Biochemist: The target is Suppressor of fused protein (SUFU) from Bradyrhizobium, possibly a single domain of it, and the binder is an 83-residue minibinder.

Target: MGESFGKSFTVVEATGDDGETQVWLAVAKPSQALTLVLSAVPEGWTAEVLSVGLTPKQQRMFEELNLEPGDVHRLDKA

Starting design: MSPEEKRAAINMLRAILKVVDKYRNGEDYLNFALDQLDRIVYKTGEKELIAAFEAGVGLKDLEDMYEHIKMIATKLLEYLKAN

The two are predicted to dock like this:
Amino acid sequence: MGESFGKSFTVVEATGDDGETQVWLAVAKPSQALTLVLSAVPEGWTAEVLSVGLTPKQQRMFEELNLEPGDVHRLDKA
Amino acid sequence: MSPEEKRAAINMLRAILKVVDKYRNGEDYLNFALDQLDRIVYKTGEKELIAAFEAGVGLKDLEDMYEHIKMIATKLLEYLKAN
Repeated sequence: MGESFGKSFTVVEATGDDGETQVWLAVAKPSQALTLVLSAVPEGWTAEVLSVGLTPKQQRMFEELNLEPGDVHRLDKA
Repeated sequence: MSPEEKRAAINMLRAILKVVDKYRNGEDYLNFALDQLDRIVYKTGEKELIAAFEAGVGLKDLEDMYEHIKMIATKLLEYLKAN
């Protein structure tokens, strides 16, 4: 879980039925982040909080996107 | 409720039910889940669902509140899938 005053973020790994994985950022505490990401992926997927921080590149992306609390964003898109 | 609102509500309700037992020891998830349920239940306009939701809002025991959330989420899912 990453955190600063006024902004909390969580990195979540979503896993599908066939083992496909996606990595998401959620602007939320871990418990809320799992629910938010699960609401954004297909039915039957599972989700898990990852104990990782953002890379410097991802940190700049997070700042540039101006994500709001409750927003989710996929980190591993091509 | 529009079809789009109904789909989004179904997705949120399933996600709550999948996660709730993992975080049921804290009030942060409780308040989040209650807010989501509140938004969905009143959009249905169904008096019985609204009454069922409101019956548990005053509960003080955290465990009782989470069981209430699970019951309401289940009822809303059944309703939305059928209507």

How does this design sit on the target?

Structural biologist: Every structure and binding outcome here comes from computation, with no measurement behind it. The binder lays its first two helices against a helical stretch of the target. On helix 1, A15 nestles among target T35, L38 and S39, while N11 and M12 lean on target S39, and V19 and Y23 on target L34. Binder R14 forms a salt bridge with target E43, and binder K18 reaches the backbone of target W45. On helix 2, D28 pairs with target K29, Y29 hydrogen-bonds to target T35, and F32 covers target Q32, T35 and L36.

Biochemist: What does the binder edit F32S do?

Structural biologist: It gives a large predicted loss. The phenyl ring lies across target Q32, T35 and L36, and with serine the binder cannot be placed reliably. A small polar group probably cannot replace that nonpolar cover. The starting design stays.

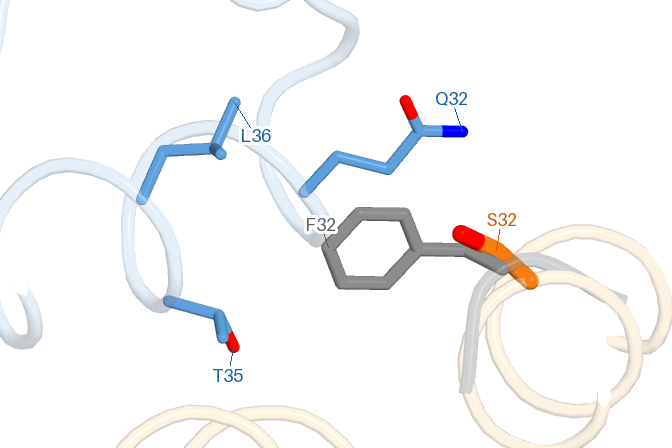
F32S overlaid on the earlier pose near target Q32, T35 and L36, with the old side chain gray, the new one orange and target residues blue. Here and below, any dashes link polar atoms that lie close in one sampled model; some don't hold up in repeat predictions, and the text doesn't count them.

Biochemist: And K18A, on helix 1?

Structural biologist: K18A is predicted to be tolerated, with no real change. Lysine's hydrogen bond to the backbone of target W45 disappears, alanine only grazes target L38, and binder V19 picks up target T35. The hydrogen bond seems dispensable, but the edit is not kept.

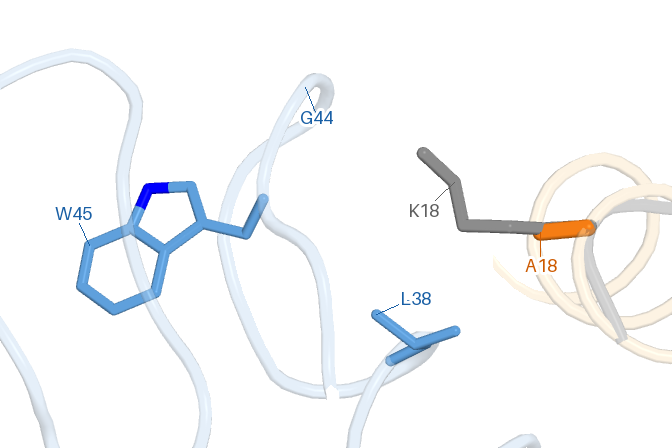
K18A beside target L38, G44 and W45.

Biochemist: How does the F32W mutant fare?

Structural biologist: It is predicted to be severely damaging. Phenylalanine's fit against target Q32, T35 and L36 gives way to an uncertain binding arrangement. Tryptophan is also aromatic, so its larger ring system may simply be the wrong shape.

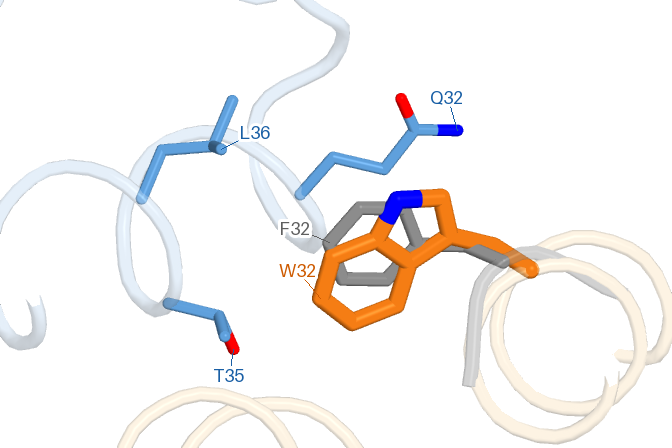
F32W overlaid on the earlier pose, with target Q32, T35 and L36.

Biochemist: What about K18M?

Structural biologist: That is a predicted gain. Methionine gives up the hydrogen bond to target W45 and settles against target L38. Its long, flexible, nonpolar chain plausibly covers a leucine that alanine hardly reaches. This mutant becomes the best design so far, and the next edits are made on it.

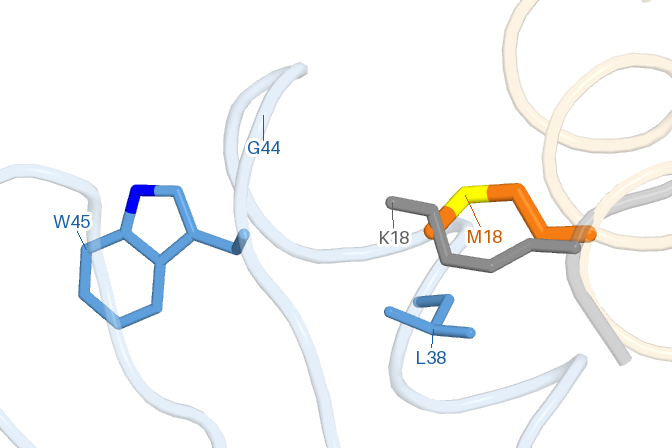
K18M with target L38, G44 and W45.

Biochemist: What happens with F32P?

Structural biologist: The predicted loss is large, and no dependable pose emerges. Proline removes the ring that covers target Q32, T35 and L36. It also lacks a backbone amide hydrogen, so it may disturb helix 2 itself.

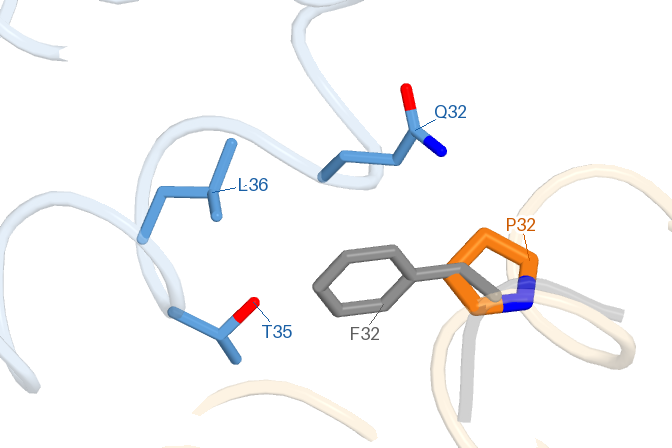
F32P near target Q32, T35 and L36.

Biochemist: And R14N, on helix 1?

Structural biologist: It is predicted to be damaging. In the best design so far, arginine rests against target E43, though without the starting salt bridge. Asparagine hydrogen-bonds to that glutamate, which apparently does not make up for losing a long, positive side chain beside an acidic loop residue.

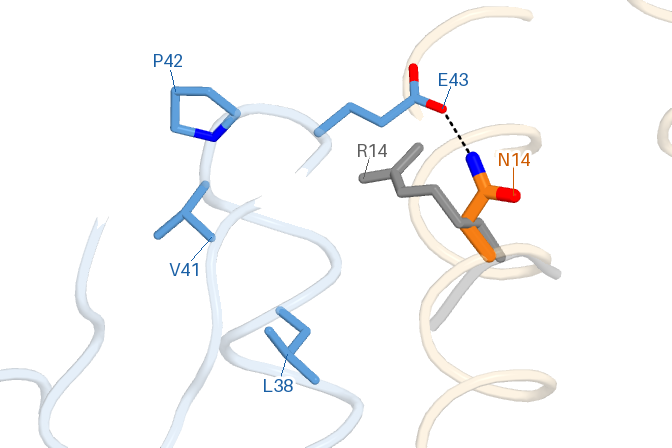
R14N with target L38, V41, P42 and E43.

Biochemist: How does V19D turn out?

Structural biologist: As a predicted loss. Valine, on helix 1, sits against target L34 and T35. Aspartate instead hydrogen-bonds to the side chain and backbone of that threonine, and binder N11 bonds to the backbone of target S39. Those bonds probably fail to repay the lost nonpolar fit and the cost of stripping water from a charge.

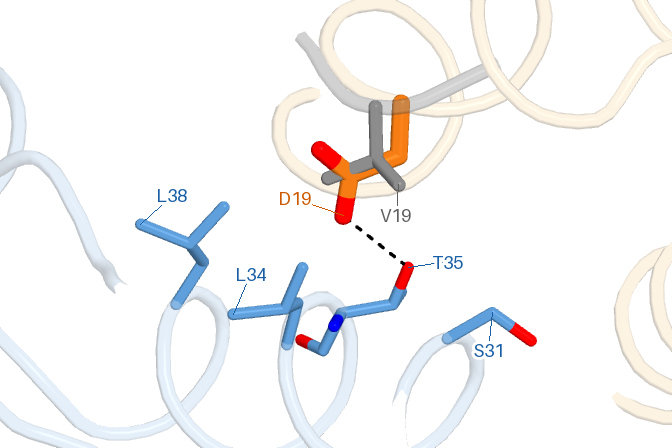
V19D among target S31, L34, T35 and L38.

Biochemist: What does D28G do on helix 2?

Structural biologist: This edit is predicted to be damaging. The salt bridge to target K29 vanishes, and glycine merely brushes target Q32. The missing charge pair is the likely cause, although glycine can also loosen a helix.

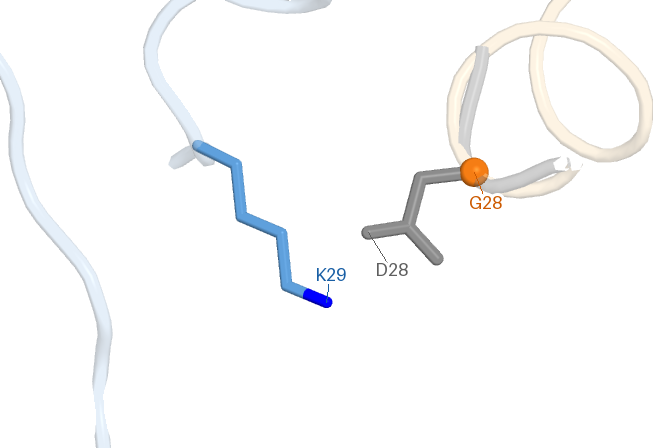
D28G beside target K29.

Biochemist: And R14W?

Structural biologist: R14W brings a predicted loss. Where arginine leans on target E43, tryptophan spreads over target L38, E43, G44 and W45, and binder K81 gains a salt bridge to target E43. However, binder M18 loses its hold on target L38. The ring may be displacing a useful neighbor as well as removing a useful charge.

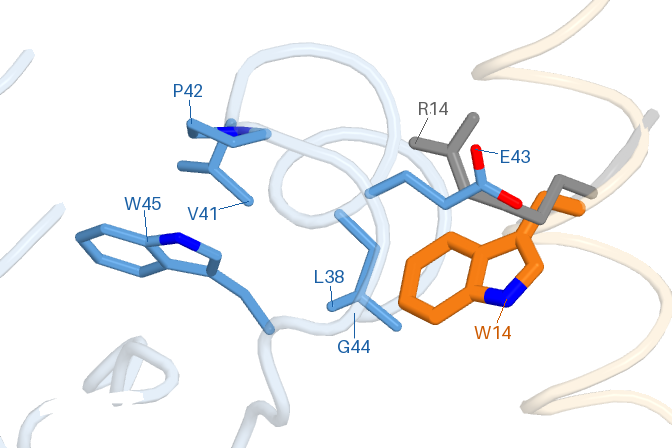
R14W with target L38, E43, G44 and W45.

Biochemist: What is the outcome for A15H?

Structural biologist: A large predicted loss. Alanine's methyl group tucks between target T35, L38 and S39, whereas the histidine mutant has no trustworthy placement. The helices probably approach too closely here to admit a ring.

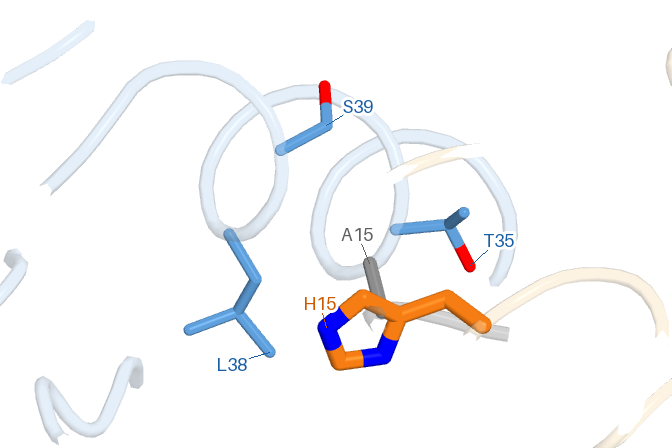
A15H facing target T35, L38 and S39.

Biochemist: How about Y23L, further along helix 1?

Structural biologist: It is predicted to be tolerated. Tyrosine contacts target S31 and L34, while leucine keeps only the serine. Binder V19 also loses target L34, and binder Y29 gains target Q32. The shifts may roughly cancel, and with no clear benefit, tyrosine stays.

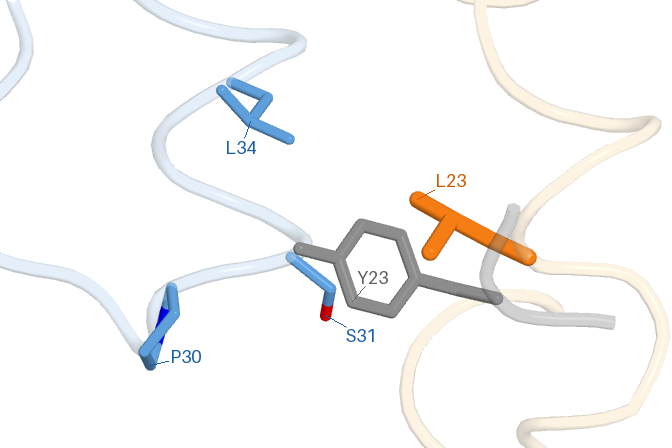
Y23L near target P30, S31 and L34.

Biochemist: And A82S, on helix 4?

Structural biologist: The prediction is neutral. Neither alanine nor serine makes a lasting contact with the target, which fits the lack of effect. The edit is not carried forward.

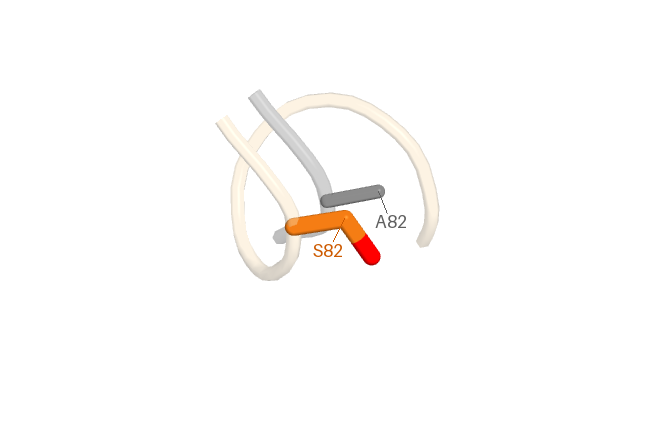
A82S, with no target residue close enough to draw.

Biochemist: How does R14H fare?

Structural biologist: It is predicted to be damaging. Histidine preserves the contact with target E43 and adds a hydrogen bond to it, so the contacts alone do not explain the result. Like asparagine and tryptophan, it lacks arginine's flexible reach and dependable positive charge, which may matter more.

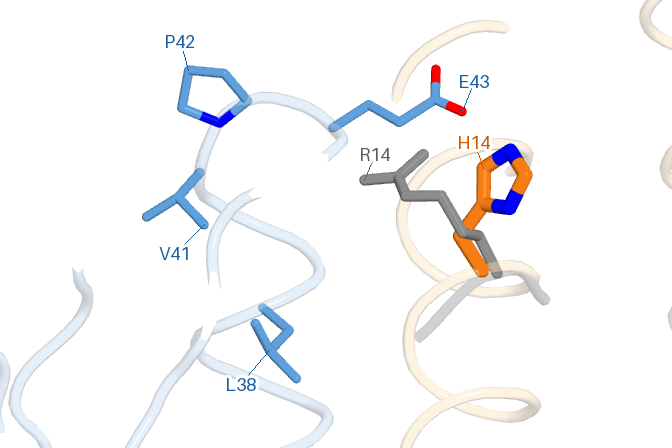
R14H with target L38, V41, P42 and E43.

Biochemist: What comes of V19F?

Structural biologist: There is a predicted loss. Phenylalanine keeps target L34 but trades target T35 for L38. Binder Y23 comes off target L34, while binder N11 hydrogen-bonds to the backbone of target V41. Taken with aspartate, this suggests that the position needs to be compact as well as nonpolar.

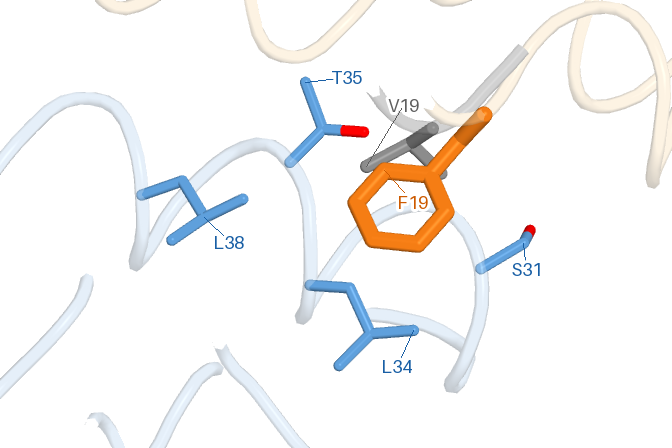
V19F among target S31, L34, T35 and L38.

Biochemist: And Q36R, on the binder's helix 2?

Structural biologist: Q36R is predicted to be advantageous. Glutamine has no persistent partner on the target, and arginine just skims target L36 and G70. Such faint contact explains little, though a positive charge might suit a target that is acidic overall. The best design so far now carries K18M and Q36R.

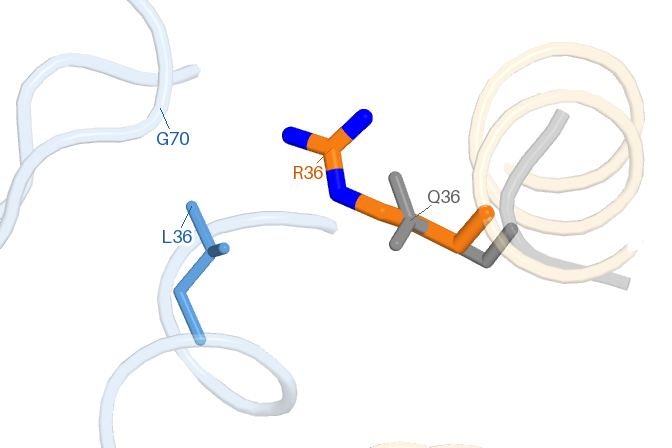
Q36R near target L36 and G70.

Biochemist: What does A15V do?

Structural biologist: It is predicted to be highly damaging. Alanine's snug seat among target T35, L38 and S39 is replaced by an unreliable pose. Valine is nonpolar and only modestly larger, so lack of room seems a likely explanation for both it and histidine.

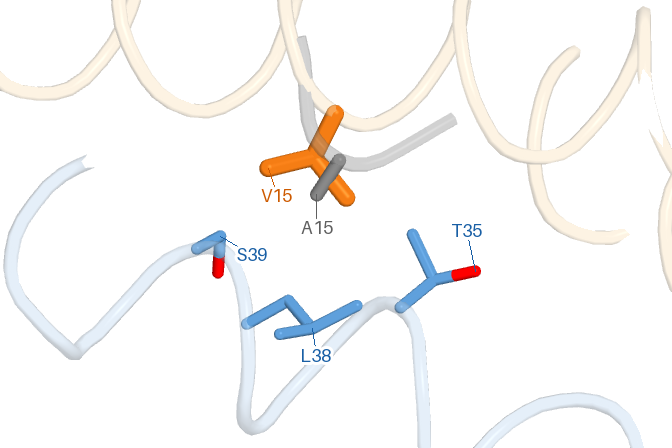
A15V facing target T35, L38 and S39.

Biochemist: What about G26D, in the loop between helices 1 and 2?

Structural biologist: It yields a large predicted gain. Glycine makes no consistent contact, and aspartate only lightly meets target S31, while binder Y29 shifts its packing from target T35 to Q32. These changes hardly account for the size of the effect; perhaps aspartate steadies the loop. G26D joins K18M and Q36R in the best design so far.

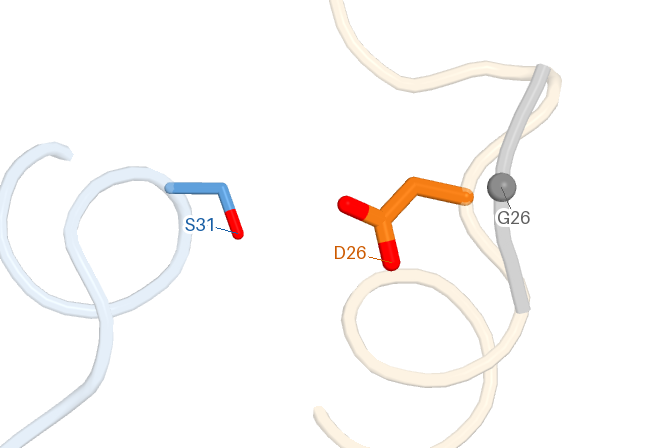
G26D beside target S31.

Biochemist: How does F32H compare with that design?

Structural biologist: It shows a large predicted loss. Histidine still meets target Q32 and L36 but misses target T35, and a regained salt bridge between binder R14 and target E43 does not compensate. The smaller, more polar ring probably covers this patch poorly.

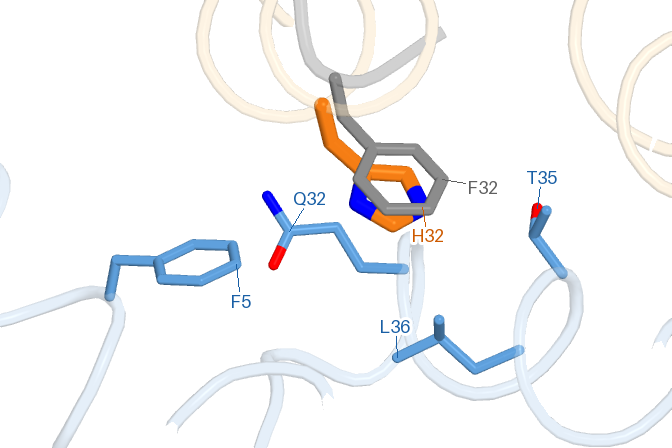
F32H with target F5, Q32, T35 and L36.

Biochemist: And F32T?

Structural biologist: That mutant is predicted to be severely damaging. Threonine retains target Q32 but lets go of target T35 and L36. Binder V19 also loses target T35, although binder R36 gains a hydrogen bond to target Q32. Phenylalanine's particular size and nonpolar face appear hard to replace.

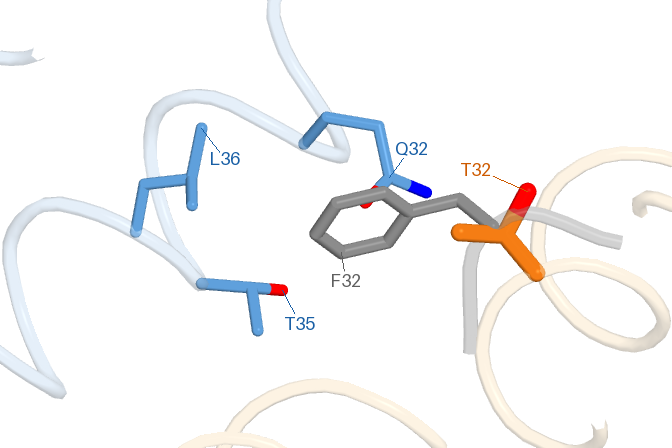
F32T near target Q32, T35 and L36.

Biochemist: Which design is best overall?

Structural biologist: The one carrying K18M, Q36R and G26D. It shows a large predicted gain over the start, and its interface is modelled with confidence.

Final design: MSPEEKRAAINMLRAILMVVDKYRNDEDYLNFALDRLDRIVYKTGEKELIAAFEAGVGLKDLEDMYEHIKMIATKLLEYLKAN

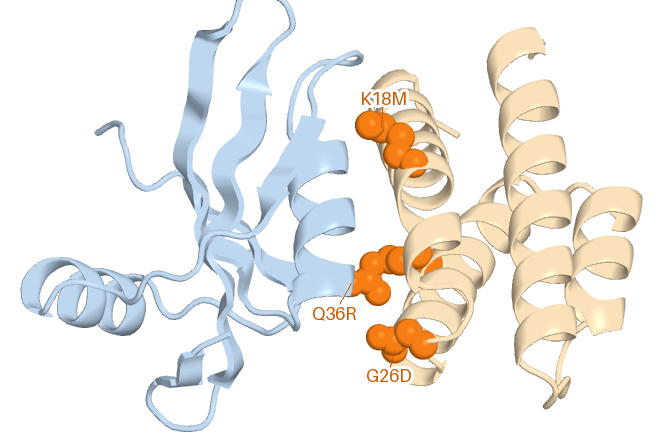
The final complex, with the target pale blue, the binder pale orange and the side chains changed by K18M, G26D and Q36R as orange spheres.

Biochemist: So what does this target want from a binder?

Structural biologist: The predictions favor a close fit to the target helix, above all a tiny alanine at binder position 15 against target T35, L38 and S39, and phenylalanine at binder position 32 over target Q32, T35 and L36. Around them, they prefer the binder's compact V19 on target L34 and T35, and its flexible, nonpolar M18 on target L38. At the target's loops they favor complementary charges, with binder R14 by target E43 and binder D28 by target K29. Binder D26 and R36 are also predicted to help, despite little direct contact.

They argue against added bulk at binder positions 15 and 19, an acidic group at 19, and replacing F32, R14 or D28. Extra hydrogen bonds or broader contact are not expected to help when they cost a well-fitting side chain.